A minibinder against a dinitrogenase iron-molybdenum cofactor biosynthesis protein

The starting design is an 83-residue helical minibinder that lays its first and third helices against a dinitrogenase iron-molybdenum cofactor biosynthesis domain-containing protein from Ignavibacteriota.

Target: MKIAICSLSECKYSIIANSISETKYILIYDFIENKVIEKITNNFLNSPSSEIFCAQLLISKGISAVVCQNFEDNAKKLFDAANIQVIEDIQNMMV

Starting design: SEKDTLILLFILFVALYKLLSNYLSEEEMKKIKEEFDKFKEKVKKDPDNYKKYAKEGQKIFQKYKEKLMELVKEKKEEKKKKN

Structure prediction before any mutation:
Amino acid sequence: MKIAICSLSECKYSIIANSISETKYILIYDFIENKVIEKITNNFLNSPSSEIFCAQLLISKGISAVVCQNFEDNAKKLFDAANIQVIEDIQNMMV
Amino acid sequence: SEKDTLILLFILFVALYKLLSNYLSEEEMKKIKEEFDKFKEKVKKDPDNYKKYAKEGQKIFQKYKEKLMELVKEKKEEKKKKN
Repeated sequence: MKIAICSLSECKYSIIANSISETKYILIYDFIENKVIEKITNNFLNSPSSEIFCAQLLISKGISAVVCQNFEDNAKKLFDAANIQVIEDIQNMMV
Repeated sequence: SEKDTLILLFILFVALYKLLSNYLSEEEMKKIKEEFDKFKEKVKKDPDNYKKYAKEGQKIFQKYKEKLMELVKEKKEEKKKKN
């Protein structure tokens, strides 16, 4: 079981991206390995295609859930269709 | 840093809580939330002791991660039987 974490930093987990389209990095955490197994750089940052590219890429990774502060509507629809649980509003839930 | 480790652990707690809610009753989820909330309060009262809390938090995470992995396996086996 793997989850994706949208991050602005490759190594600082305290910087969750404001939205999936604005994420600089995506960190794949594997519950079996108990560690981040992959660090993905968003090569479409600042592109209008960033949201859809990131969503489709994550669907191909076989993840069960994705974490970000916010998700755009199209990304949510894609994740819902793929049975990937969207976990948003993360800063409020950590308080 | 140890602070970053605790932040990752809290993100993982939120994810784990949400994933467990797909399999467990409201009563079971309430107990899990109470345990997570007690741990968060403990860390807030003494934030400079990150190493101690990282160890304690990892134990709590491992317990419920193992529970989730078992539940996911059981549900997959049930779906195969229905097909």

All structures and binding effects described here come from computational prediction, not from experiments.

Along helix 1, the binder's Phe10, Ile11 and Val14 meet a hydrophobic surface that includes target Ile5, Ile16, Ile90, Met93 and Met94, while its Leu8 and Leu12 rest on target Tyr13 and Tyr29. Binder Leu19 joins Phe61, Lys65 and Leu68 of helix 3 around target Phe31, a loop residue.

The first step, Lys18Glu + Leu19Ile + Lys65Asp, gives a poorer predicted binder. In the starting design, our baseline, binder Lys18 hydrogen-bonds through its backbone to target Gln85, and binder Lys65 bonds to target Asn34 and the Phe31 backbone. The variant cannot be placed reliably. A short carboxylate at 65 probably cannot replace lysine as a donor, though the other substitutions may contribute.

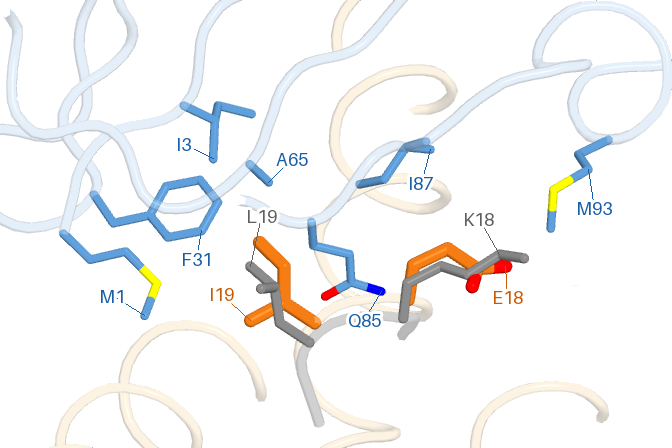
Leu19Ile + Lys18Glu, with old side chains gray, new ones orange, and target residues including Phe31, Gln85 and Ile87 blue. Dashes in these pictures mark polar contacts in a single prediction; the text counts only contacts that most of the models share.

With Leu8Met + Leu12Phe, predicted affinity falls. These helix 1 leucines lie against target Tyr13 and Tyr29, and no dependable pose emerges without them. Flexible methionine or bulkier phenylalanine may fit those rings less well.

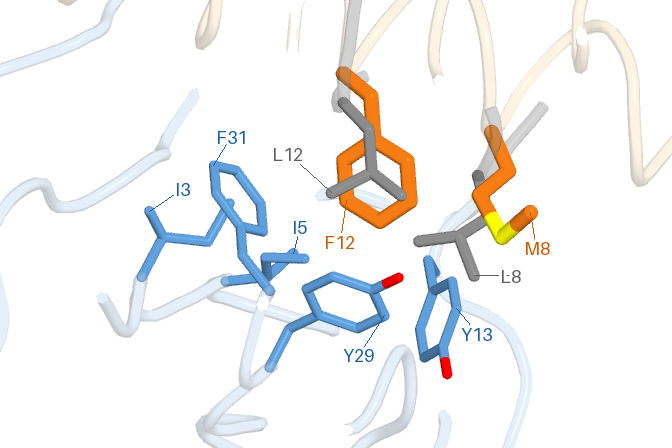
Leu12Phe + Leu8Met beside target Tyr13, Tyr29 and Phe31.

Lys18Arg + Lys44Arg + Lys65Arg is predicted to improve binding and becomes the baseline. Binder Arg18 stays on target Ile87 and now hydrogen-bonds to the target's Glu88 backbone, while Arg65 reaches the backbone of target Ile32 as well as Phe31. Guanidinium groups suit exposed carbonyls, which plausibly explains the gain. Arg44, on helix 2, makes no lasting contact.

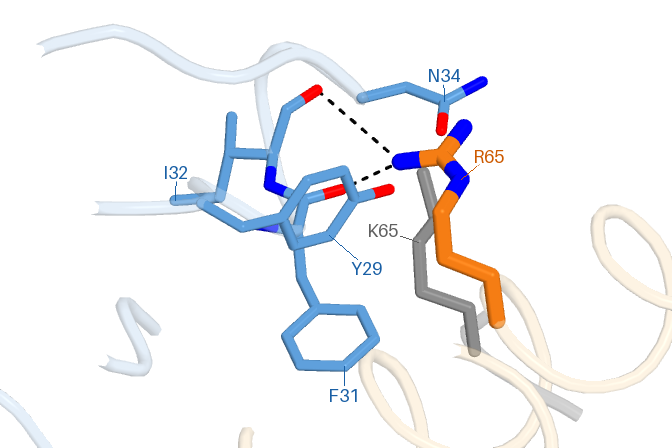
Lys65Arg with target Phe31, Ile32 and Asn34.

Predicted binding is much weaker after Ile11Leu + Ala15Leu. Binder Ala15 only grazes target Ile3, Val67 and Ile87, whereas leucine presses on the last two. Leu11 trades target Ile5 and Tyr13 for Ile90, and binder Leu12 and Phe61 both leave target Tyr29. The added bulk may shift helix 1 out of its seat.

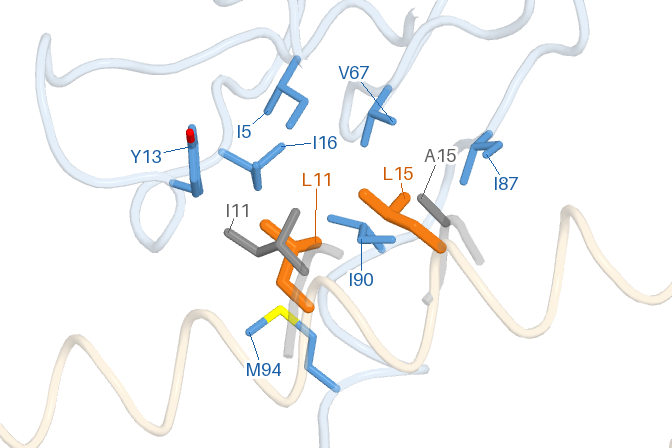
Ile11Leu + Ala15Leu among target Ile16, Val67, Ile87 and Met94.

Asp4Met + Ala15Glu + Tyr17Phe is a far poorer predicted binder, with no trustworthy placement. In the baseline, Asp4 brushes the target loop around Lys12 and Tyr17 lies on target Met93. I suspect Glu15 most, since it would put a charge against hydrophobic strands, but it is not tested alone.

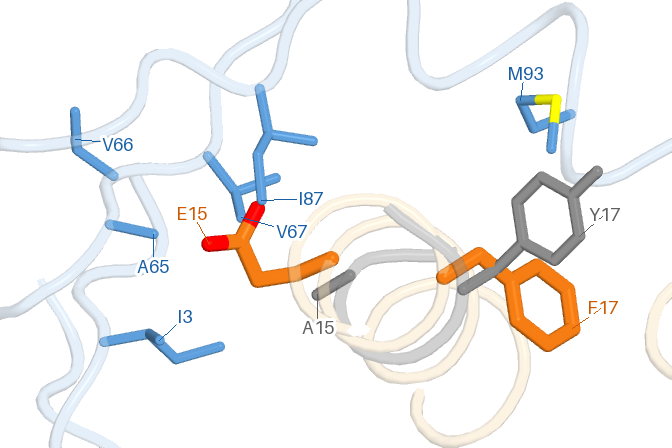
Ala15Glu + Tyr17Phe laid onto the baseline pose, near target Val67, Ile87 and Met93.

Next comes Leu16His + Tyr17Leu, and predicted affinity falls sharply. Binder Leu16 skims target Phe31 and Tyr17 covers target Met93, but the variant has no convincing pose to compare. Added polarity at 16 or the loss of a ring against methionine could be responsible.

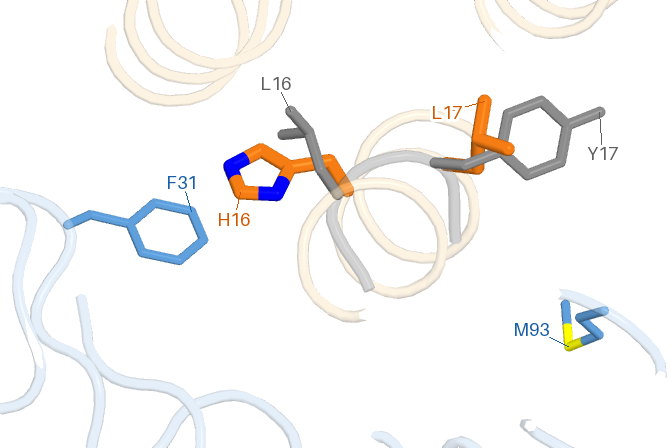
Leu16His + Tyr17Leu with target Phe31 and Met93.

Ile11Val + Leu12Val + Gln62Glu is predicted to impair binding. Val11 keeps target Ile5, Ile16 and Met94 but loses Tyr13, Val12 touches target Phe31 as well as Tyr29, and position 62 remains marginal beside target Asn34. The shorter side chains may fill the interface less completely, although the contacts change little.

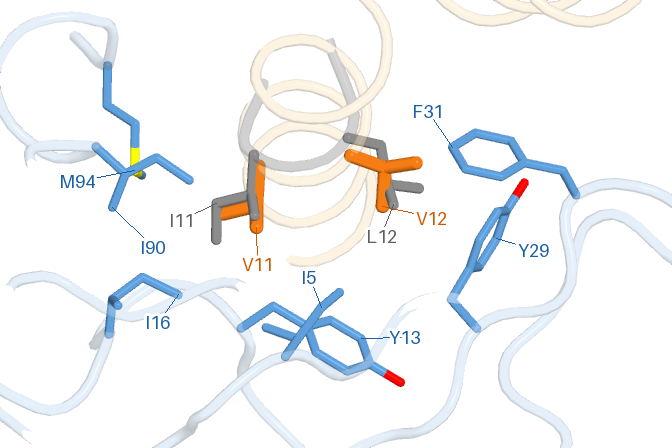
Ile11Val + Leu12Val against target Ile5, Tyr13, Ile16 and Tyr29.

With Ile7Gln + Phe39His, predicted affinity rises, and both substitutions are carried forward. Binder Ile7 rests on target Ser14, whereas glutamine only brushes the target's Ser14 and Ile15. Position 39 on helix 2 has no persistent contact either way. Binder Leu8 and Ile11 actually lose some packing, so the contacts do not explain the gain.

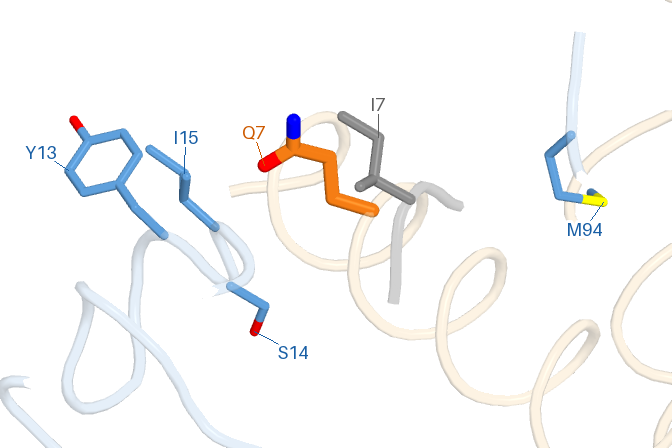
Ile7Gln near target Tyr13, Ser14 and Ile15.

Tyr17Glu + Leu19Ser + Arg65Leu makes predicted binding much weaker and leaves the pose unresolved. Tyr17 and Leu19 normally cover target Met93, Met1 and Phe31, greasy surfaces that probably suit glutamate and serine poorly. A leucine side chain also cannot reproduce Arg65's hydrogen bonds to the target backbone.

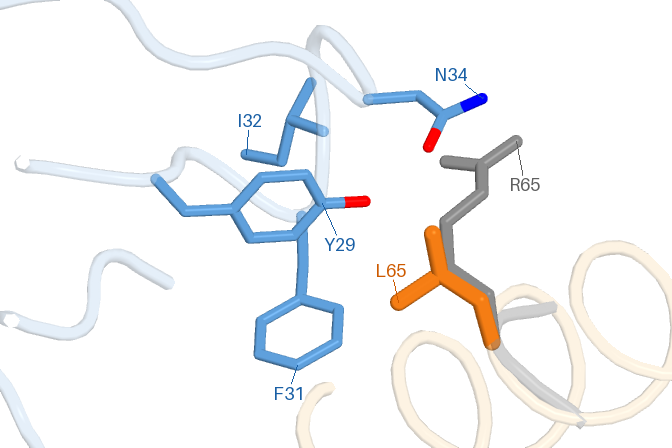
Arg65Leu superimposed on the baseline pose, with target Phe31, Ile32 and Asn34.

Ile11Tyr + Leu12Ser + Asn22His + Arg65Trp is predicted to impair binding severely. The original residues supply packing against target Ile5 and Tyr29 and hydrogen bonds to target Gln85 and the Phe31 loop. With all of these disturbed and no reliable pose, the loss cannot be assigned to one substitution.

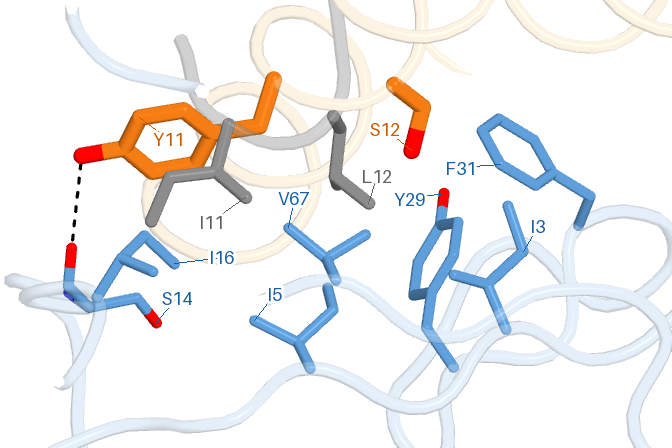
Ile11Tyr + Leu12Ser among target Ile5, Ile16 and Tyr29.

Phe10Leu + Phe13Met + Lys40Arg + Gln62Asn yields a better predicted binder, which becomes the baseline. Positions 10 and 13 draw back from target Met94, while Arg40 on helix 2 settles against it, replacing lysine's hydrogen bond to the target's Val95 backbone. Asn62 preserves a bond to target Asn34. Removing the rings may make room for arginine, though the four effects are not separated.

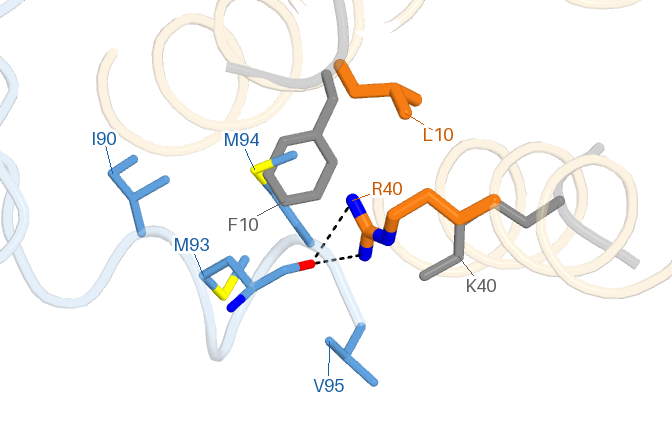
Lys40Arg + Phe10Leu around target Met93, Met94 and Val95.

After Leu8Asp + Ile11Leu + Arg65Leu + Leu68Val, predicted binding is weaker. Asp8 gains hydrogen bonds to target Tyr13 and Ser14, and Leu11 finds more hydrophobic partners. On helix 3, however, Leu65 lacks the bond to the target's Phe31 backbone and Val68 scarcely reaches target Met1. Those losses may outweigh the new contacts.

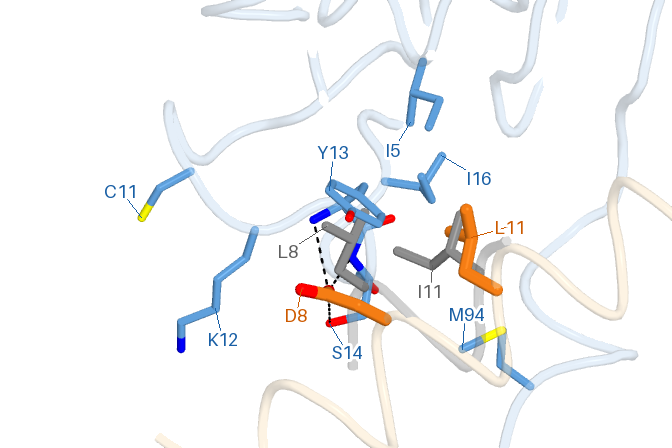
Ile11Leu + Leu8Asp beside target Tyr13, Ser14 and Ile16.

For Leu12Asn + Leu16Tyr + Arg18Tyr, predicted affinity falls steeply, and no credible complex emerges. Asparagine would put a polar amide where Leu12 meets target Ile5 and Tyr29. The tyrosines might crowd target Phe31 and forfeit Arg18's bond to the target's Glu88 backbone.

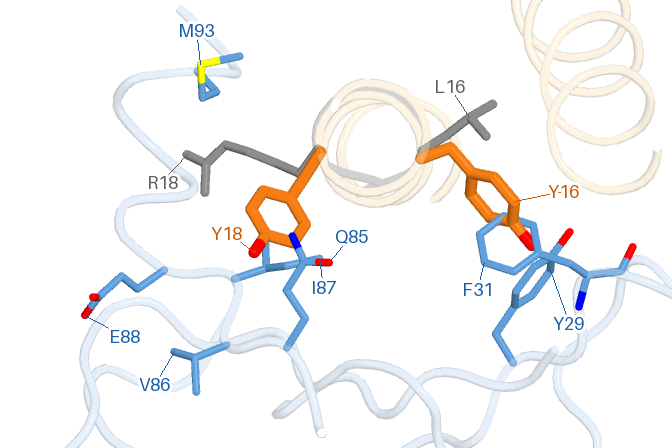
Arg18Tyr + Leu16Tyr laid onto the baseline pose, with target Phe31, Ile87 and Glu88.

Asp4Ala + Gln7Ile + Val14Ser + Leu16Tyr is a much poorer predicted binder, and its placement is uncertain. In the baseline, Asp4 and Gln7 touch target Lys12 and Ser14, and Val14 sits on target Ile90 and Met93, where a hydroxyl is probably a poor replacement. Tyr16, facing target Phe31, is again suspect but not isolated.

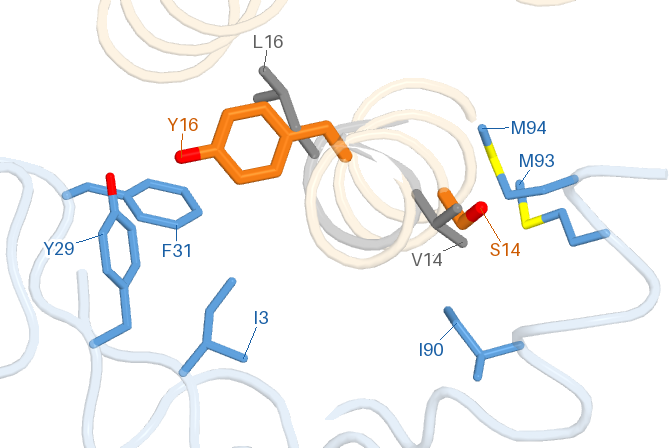
Val14Ser + Leu16Tyr near target Phe31, Ile90 and Met93.

Predicted binding is stronger with Tyr50His + Tyr53His + Met69Leu, and these helix 3 substitutions join the baseline. Position 69 moves from target Met1 and Phe31 to Phe31 and Ile32, where branched leucine may fit more snugly. Positions 50 and 53 have no sustained target contact before or after, though an indirect contribution is possible.

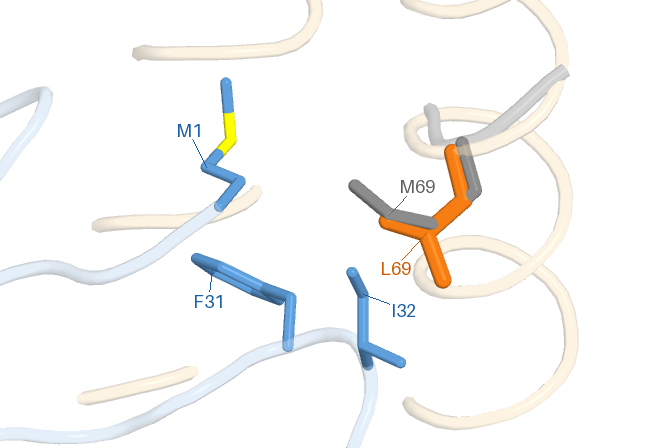
Met69Leu with target Met1, Phe31 and Ile32.

Thr5Ala + Glu41Gln + Lys55Glu leaves predicted affinity essentially unchanged, so the baseline stands. These positions, one on each helix, do not consistently touch the target in either form.

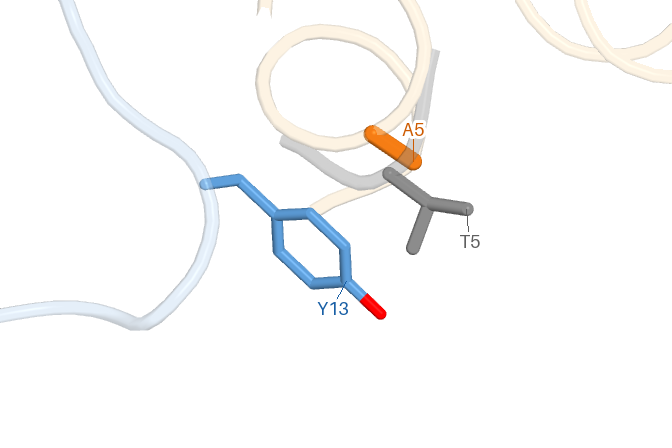
Thr5Ala near target Tyr13.

The best design is a far better predicted binder than the start and carries Ile7Gln + Phe10Leu + Phe13Met + Lys18Arg + Phe39His + Lys40Arg + Lys44Arg + Tyr50His + Tyr53His + Gln62Asn + Lys65Arg + Met69Leu.

Final design: SEKDTLQLLLILMVALYRLLSNYLSEEEMKKIKEEFDKHREKVRKDPDNHKKHAKEGQKIFNKYREKLLELVKEKKEEKKKKN

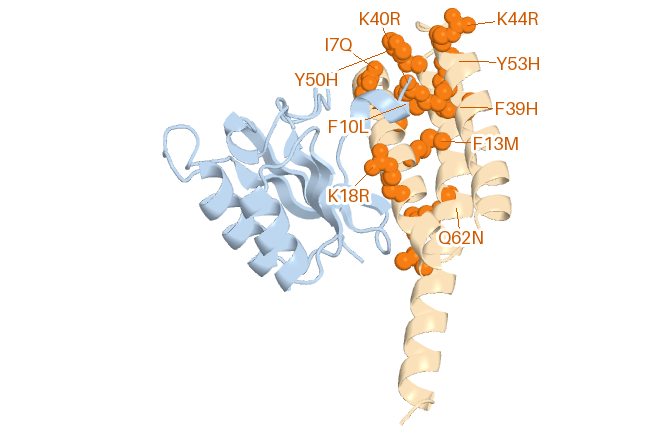
The final complex, with the target pale blue, the binder pale orange, and side chains that differ from the start as orange spheres.

Although every substitution is tested in combination, the predictions consistently favor a closely fitted hydrophobic face on helix 1: Ile11 on target Ile16 and Met94, Leu12 on target Ile5 and Tyr29, Val14 and Tyr17 on target Met93, and a small Ala15. They also favor surrounding target Phe31 with the binder's nonpolar Leu16, Leu19, Phe61, Leu68 and Leu69. At the edges, they prefer Arg18 and Arg65 donating hydrogen bonds to the target backbone, Asn22 bonding to target Gln85, and Arg40 lying against target Met94. The changes to avoid, as modelled, are polar residues in the hydrophobic face, bulk or charge at 15, reshaped side chains at 11 and 12, and replacement of the long basic residues at 18 and 65.